The chemical problem at this site on an archaeal DNA-directed RNA polymerase is one of mixed character. Its strands present aromatic and aliphatic side chains, with acidic and basic groups close by, so a binder has to cover nonpolar surface without stranding a charge. All structures and binding effects described here are computed, and none has been checked by experiment.

Target sequence: MNGGKKMYTLEVREDTIRIPAEYIREGQSLSQHVDRLAHQAFEGKFDDDDNFVIVTYDHEMIGRGRIIHGDGAIYQNVRFKAVLFRLDSNEIVDGAVSEVLEFGAFVQIGPLEGLLHKSQILEEPVQINQNEGKITGSRSGSQLSIADPLRSRVVTLSLNTHDPRSSKIGLTCKQPGLGAHEWLVNGGE

The starting design is a 65-residue minibinder that meets the target through two helices and the loop between them, and it serves as the first baseline.

Starting sequence: MSRRFRIFFRIIRRFEDFDPEARAELIRVILKEIENSDDDELSPEDKEELKEMVEEAAEPLKELR

Folding the sequences together gives this model.
């Protein structure tokens, strides 16, 4: 489907972590805290190229830490590897329904969540039963439930590097070849 | 299950998106995290499931050697 584009990539990165001075106690070293601080600093955020940093690992301190006057912390450059996730507009993606709401469904796509609005599910009106976690096409009877795998297209992509939770990912299934996998198998659609 | 392990399960299901070198490194990282986990982070049942998924994902890499 994505024709040679890889959604997940691995890159070597260098960046800086802040190590609070109180972490440097007798019998403790800077290295004891590097992994945790790097995870906390870098994971779960979008970078400047709109990649989502999923996990970081193999952190190595580079050079000496720097003390910033008045901050009470050591700033330490680290080199590490990062697994990145990338979505692009108009991309066809596979995911699974994570939540059913009155206005549609949230769909888990890798580490991210997109919104599948009820008007974008089928070429017909849908009935949503939030309590049962089900969405049903009014004419076809096609169903989409929590945990169902589905294929959708990214139609809205507005990413926020400062607050990833403010990012907006809009999806649609209103095209041939999109929708719940069950629909595609059963109806040849 | 912790956030990182939920992500590892998702990554392993999408292993074909990575080149062989990245897959080998991720296999090492995931196995190390499993080894260092406690039951609150990853239940024994989930630990075994993830190990099986990793082993299955690793088979193509062994064939390249």
């Amino acid at each position: 489907m994505n024709g040679g584009k890889k959604m997940y990539t691995l890159e070597v990165r260098e960046d800086t972590i802040r190590i609070p001075a109180e972490y440097i106690r007798e019998g403790q070293s800077l290295s004891q805290h590097v992994d945790r601080l790097a995870h906390q600093a870098f994971e779960g955020k979008f970078d400047d190229d709109d990649n989502f940093v999923i996990v970081t690992y193999d952190h190595e301190m580079i050079g000496r830490g720097r003390i910033i006057h008045g901050d009470g912390a050591i700033y330490q450059n680290v080199r590490f590897k990062a697994v990145l996730f990338r979505l692009d507009s108009n991309e066809i993606v596979d995911g699974a329904v994570s939540e059913v709401l009155e206005f549609g469904a949230f769909v888990q796509i890798g580490p991210l969540e997109g919104l599948l609005h009820k008007s974008q599910i089928l070429e017909e009106p849908v009935q949503i039963n939030q309590n049962e976690g089900k969405i049903t096409g009014s004419r076809s009877g096609s169903q989409l439930s929590i945990a169902d795998p589905l294929r959708s297209r990214v139609v809205t992509l507005s990413l926020n590097t400062h607050d990833p939770r403010s990012s907006k990912i809009g999806l649609t299934c209103k095209q041939p070849g999109l929708g719940a996998h069950e629909w595609l198998v059963n109806g040849g659609e | 299950m912790s956030r990182r392990f939920r992500i590892f399960f998702r990554i392993i299901r999408r292993f074909e998106d990575f080149d062989p070198e990245a897959r080998a490194e991720l296999i090492r990282v995931i196995l190390k995290e499993i080894e260092n986990s406690d039951d609150d982070e990853l239940s024994p049942e989930d630990k075994e499931e993830l190990k099986e998924m990793v082993e299955e994902a690793a088979e193509p890499l062994k064939e390249l050697r």

## Candidate 1: position 18

Phe18→Glu is predicted to be damaging. In the baseline, this binder loop residue rests against the target's Tyr8 and Val83. With glutamate the model cannot place the binder reliably, plausibly because a carboxylate is a poor replacement for a ring on nonpolar surface.

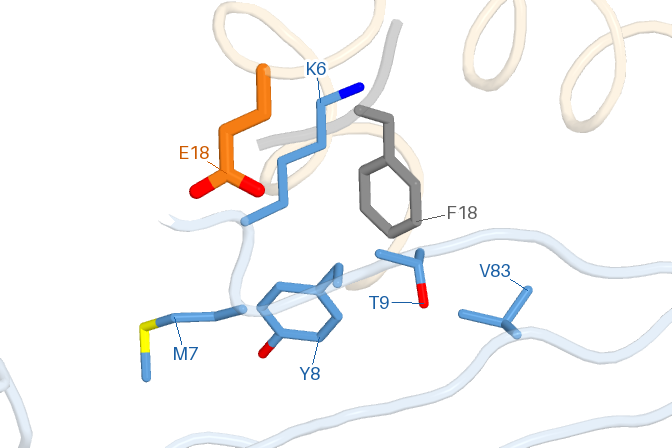
Phe18→Glu near target Tyr8 and Val83, with the old side chain gray, the new one orange and target residues blue. These views use one predicted model apiece and draw its polar contacts as dashes; the discussion ignores those that don't recur across predictions.

## Candidate 2: position 7

Ile7→Gln is predicted to improve binding greatly and becomes the baseline. This first-helix side chain trades the target's Ile54 for Pro111, while binder Arg14 reaches target Asp94 and binder Glu25 settles against target Tyr57. A polar amide may suit the edge of the nonpolar patch, though these contacts hardly explain so large a gain.

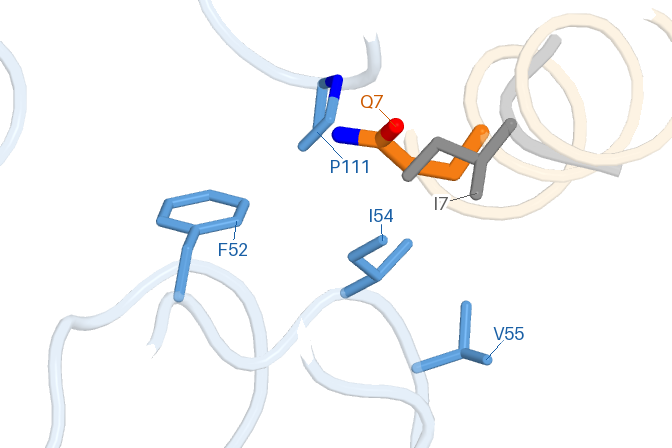
Ile7→Gln with target Phe52, Ile54, Val55 and Pro111.

## Candidate 3: position 18

With Phe18→Leu, predicted affinity decreases sharply. The baseline's ring lies against the target's Tyr8, whereas the leucine variant has no dependable docked arrangement. Leucine is also hydrophobic, so the ring's size or flat shape probably matters.

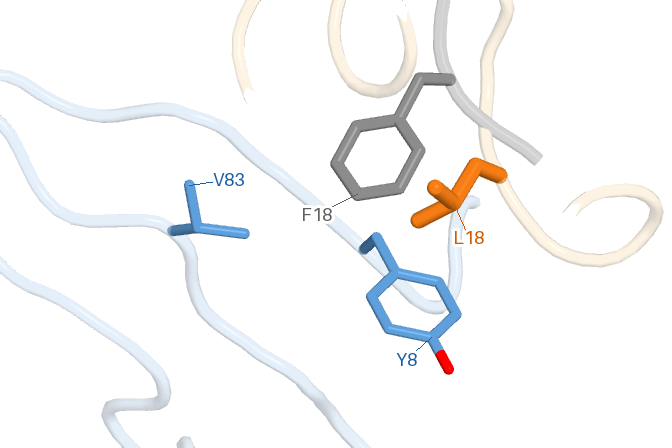
Phe18→Leu with target Tyr8 and Val83.

## Candidate 4: position 17

Asp17→Glu is predicted to be tolerated, with no real change, and is not kept. Either acid, at the end of the binder's first helix, lies against the target's Tyr8. Binder Arg14 loses target Asp94 at no evident cost.

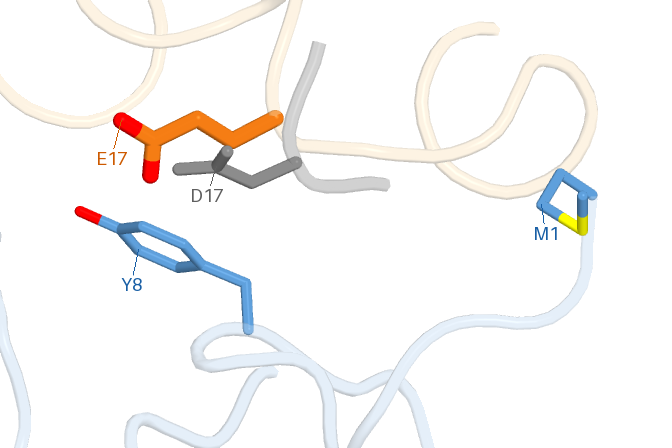
Asp17→Glu with target Met1 and Tyr8.

## Candidate 5: position 18

On the Gln7 baseline, Phe18→Glu makes the design far less likely to bind, by the model. Glutamate only grazes the target's Lys6 and Tyr8. Binder Phe15 moves onto Tyr8, but binder Asp17 leaves it and binder Arg14 leaves target Asp94, suggesting that the original ring holds this region in register.

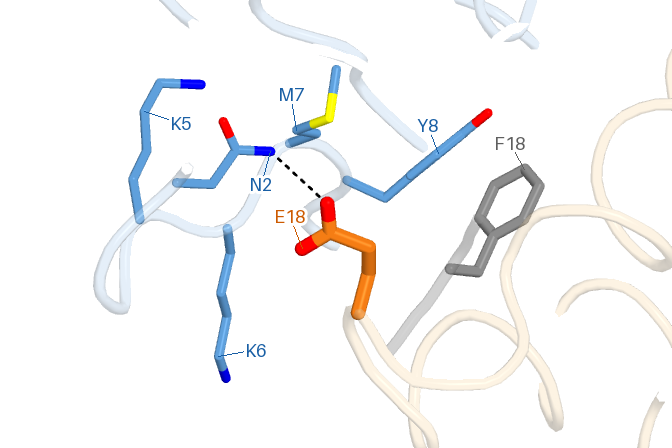
Phe18→Glu with target Lys6, Met7 and Tyr8, the old binder overlaid on the new pose.

## Candidate 6: position 22

Ala22→Glu is predicted to be advantageous and joins Gln7 in the baseline. Alanine, in the binder's second helix, touches the target's Leu10; glutamate keeps that contact and adds a salt bridge to target Lys6. Binder Phe18 and Leu26 also close onto Leu10, although the first helix gives up target Pro111, Gln108 and Asp94. The benefit could come from the charge pair, the tighter packing or both.

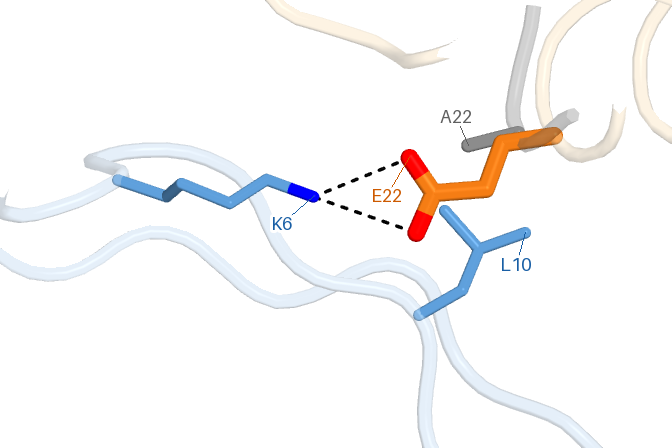
Ala22→Glu with target Lys6 and Leu10.

## Candidate 7: position 14

The model expects Arg14→Thr to impair binding severely. Both side chains reach from the first helix to the target's Tyr8, but with threonine, binder Phe18 loses target Leu10 and binder Glu22 loses its salt bridge. New contacts with target Gln108 and Tyr57 do not compensate. Arginine's long chain and flat guanidinium may cover an aromatic ring better than a short, branched residue can.

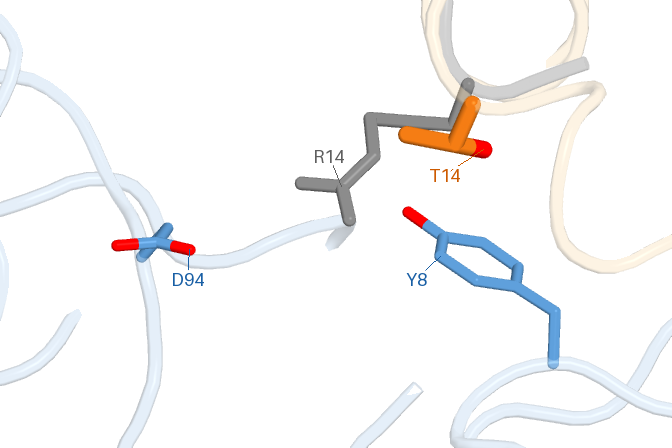
Arg14→Thr with target Tyr8 and Asp94.

## Candidate 8: position 4

Arg4→Tyr is predicted to be highly damaging. Early in the binder's first helix, arginine lies against the target's His39 and Glu43, hydrogen-bonding to the former and forming a salt bridge with the latter. Tyrosine cannot supply the positive charge, which may be why no convincing complex emerges.

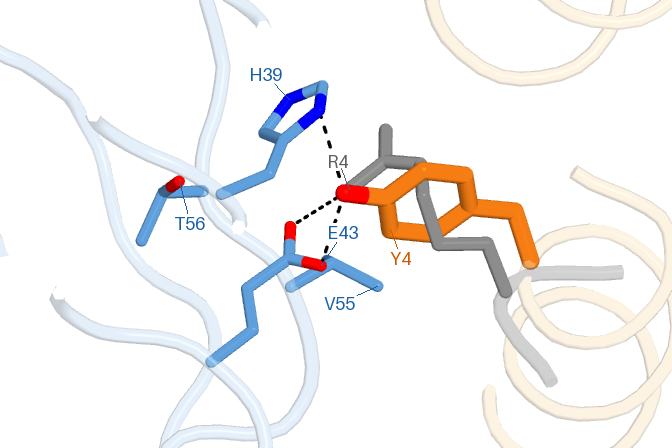
Arg4→Tyr with target His39, Glu43, Val55 and Thr56.

## Candidate 9: position 11

Predicted affinity decreases with Ile11→Phe. Isoleucine, midway along the first helix, sits on the target's Ile54, and the ring extends that reach to Tyr8, Val55 and Val83. Despite other added contacts, binder Glu22 and Arg28 lose their salt bridges to target Lys6 and Asp58. The extra bulk probably disturbs how the helices seat.

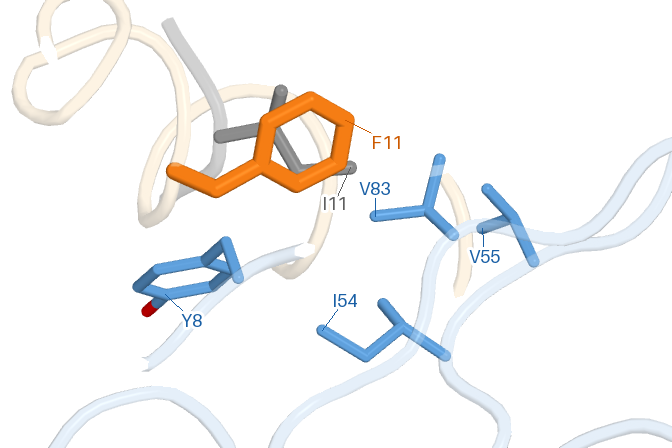
Ile11→Phe with target Tyr8, Ile54, Val55 and Val83.

## Candidate 10: position 18

Phe18→Leu, now alongside Glu22, is predicted to impair binding heavily. Phenylalanine spans the target's Tyr8, Leu10 and Val83, while leucine reaches only Tyr8, and the salt bridge from binder Arg28 to target Asp58 disappears. The smaller side chain apparently underfills this patch.

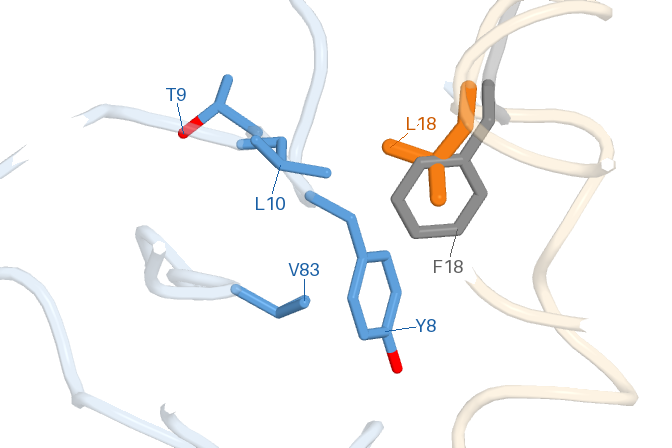
Phe18→Leu with target Tyr8, Thr9, Leu10 and Val83.

## Candidate 11: position 65

Arg65→Leu makes the design more likely to bind, by the model, and is carried forward with Gln7 and Glu22. Neither residue at the binder's C-terminus makes lasting contact with the target, so any effect is indirect and its cause unclear. Binder Asp17 gains hydrogen bonds to the backbone of target Met7 and Tyr8, and binder Phe18 adds target Thr9. Binder Arg3 and Glu22 lose their salt bridges to target Glu43 and Lys6, so those pairs seem dispensable.

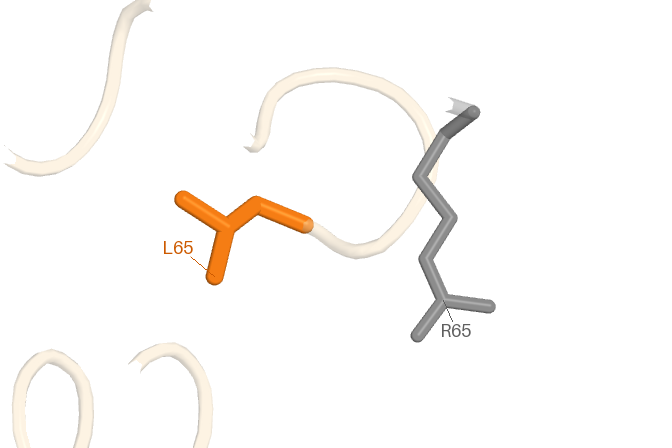
Arg65→Leu, with the old binder overlaid on the new pose and no target residue near enough to draw.

## Candidate 12: position 10

Arg10→Tyr leaves predicted affinity essentially unchanged, and the baseline stands. The binder's first-helix arginine hydrogen-bonds to the backbone of target Gly110 and leans on Pro111. Tyrosine simply rests on Gly110, while binder Ile11 picks up target Tyr8. Packing may offset the lost hydrogen bond.

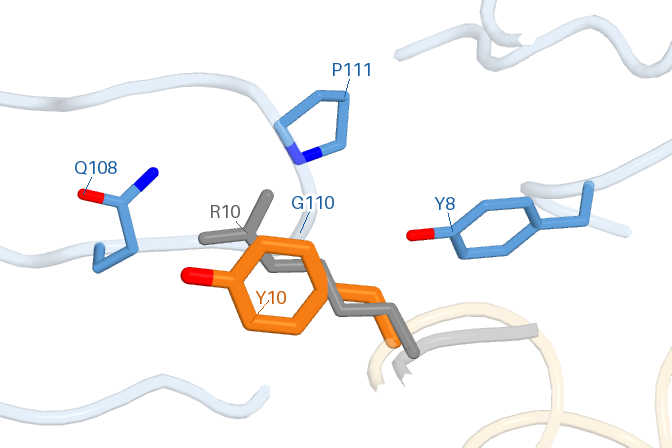
Arg10→Tyr with target Tyr8, Gln108, Gly110 and Pro111.

## Candidate 13: position 28

The charge reversal Arg28→Glu is predicted to be tolerated without benefit, so it is not adopted. In this baseline the second-helix arginine no longer engages the target consistently, and neither does glutamate, which probably explains the indifference. Binder Leu26 slips off target Leu10 with no apparent penalty.

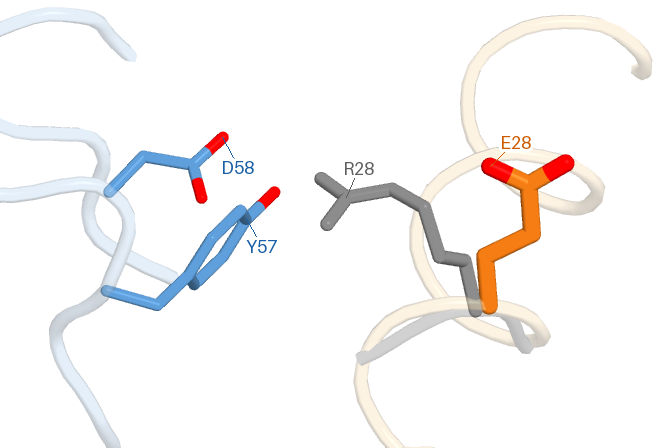
Arg28→Glu with target Tyr57 and Asp58.

## Candidate 14: position 18

By the model, Phe18→Tyr leaves the binder much less likely to bind. The ring keeps the target's Tyr8 and Leu10 but loses Thr9 and Val83, and binder Asp17 loses its hydrogen bonds to the target backbone. The added hydroxyl may be too bulky or too polar for a snug nonpolar seat.

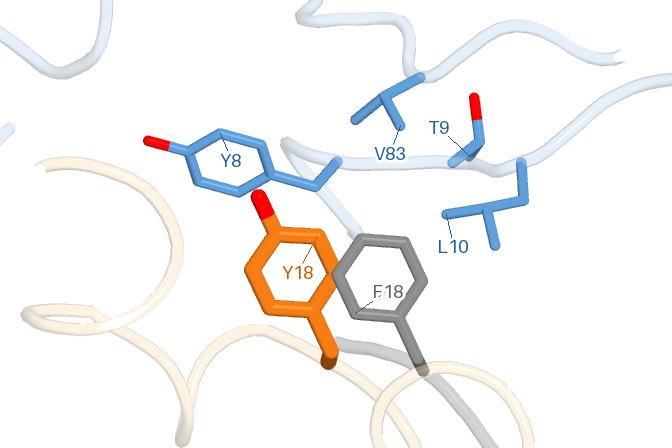
Phe18→Tyr with target Tyr8, Thr9, Leu10 and Val83.

## Candidate 15: position 26

Leu26→Tyr brings a large decrease in predicted affinity. From the second helix, leucine bridges the target's Leu10 and Tyr57; tyrosine lands on Val83 instead, which binder Ile11 vacates. Binder Arg3 and Gln7 gain contacts, but Asp17 again loses its hold on the target backbone. The larger ring appears to crowd the center of the interface.

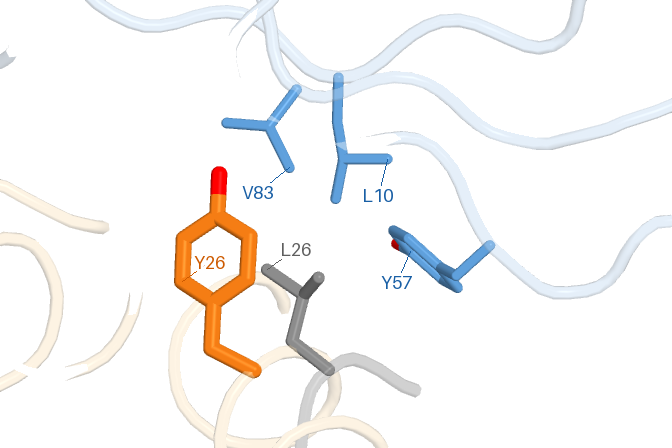
Leu26→Tyr with target Leu10, Tyr57 and Val83.

## Candidate 16: position 11

Ile11→Tyr is predicted to be very damaging. Isoleucine covers the target's Ile54 and Val83, whereas tyrosine exchanges Ile54 for Tyr8, and binder Gln7 regains target Pro111. As with phenylalanine, a ring seems too large here, and the hydroxyl may add a desolvation cost.

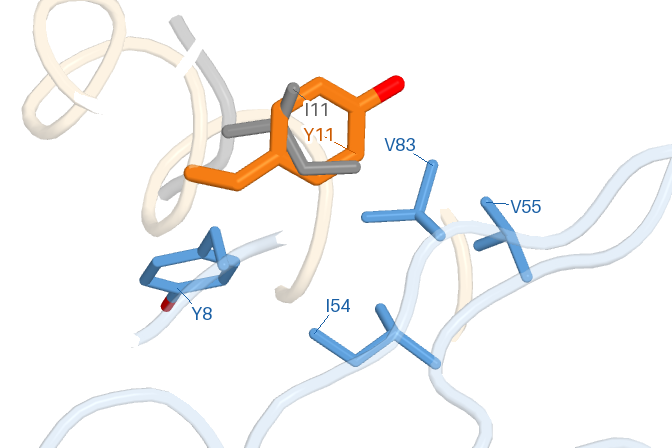
Ile11→Tyr with target Tyr8, Ile54, Val55 and Val83.

## Candidate 17: position 18

Phe18→Asp is expected to impair binding drastically. The baseline's ring covers the target's Tyr8, Thr9, Leu10 and Val83, and with aspartate the model finds no credible placement. A short, charged side chain presumably offers neither the area nor the nonpolar character this patch needs.

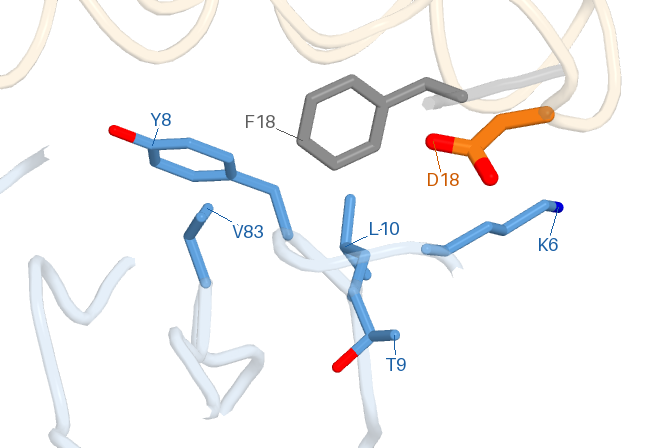
Phe18→Asp with target Lys6, Tyr8, Thr9, Leu10 and Val83, the variant overlaid on the earlier design's pose.

## What the target wants

The best design is candidate 11, carrying Ile7→Gln/Ala22→Glu/Arg65→Leu. Its interface is modeled with confidence, and it is predicted to bind far better than the starting design.

Final sequence: MSRRFRQFFRIIRRFEDFDPEERAELIRVILKEIENSDDDELSPEDKEELKEMVEEAAEPLKELL

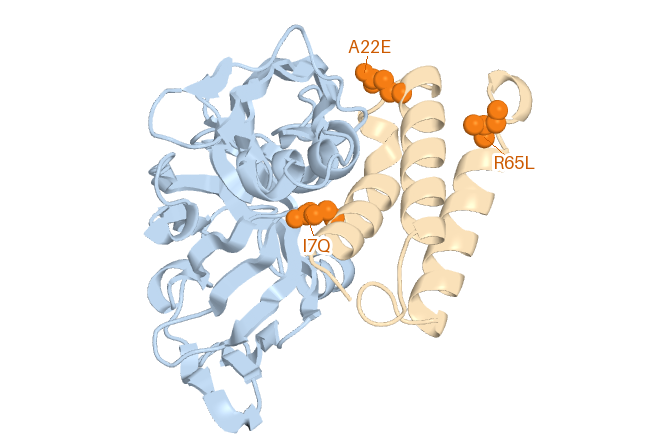
The final complex, with the target pale blue, the binder pale orange and side chains that differ from the start as orange spheres.

The predictions favor a closely fitted nonpolar center. Binder Phe18 covers the target's Tyr8, Thr9, Leu10 and Val83, and smaller, acidic or hydroxylated replacements all fare worse. Beside it, medium aliphatic side chains are preferred to the rings tried: binder Ile11 on target Ile54 and Val83, and binder Leu26 on target Leu10 and Tyr57.

Around that center, the model favors arginine at binder position 4 for target His39 and Glu43, arginine at 14 for target Tyr8, and an acid at 17, where aspartate bonds to the target backbone. Binder Gln7 and Glu22 end up against target Ile54 and Leu10, so their packing may matter as much as their polar tips. Binder Glu25, never varied, engages target Tyr57 and Lys81. Positions 10 and 28 accept the substitutions tried, and Leu65 is favored without touching the target.

The predictions argue against charge at binder position 18, extra bulk at 11 or 26, and giving up the arginines at 4 and 14. Here, additional contacts do not make up for a disturbed fit.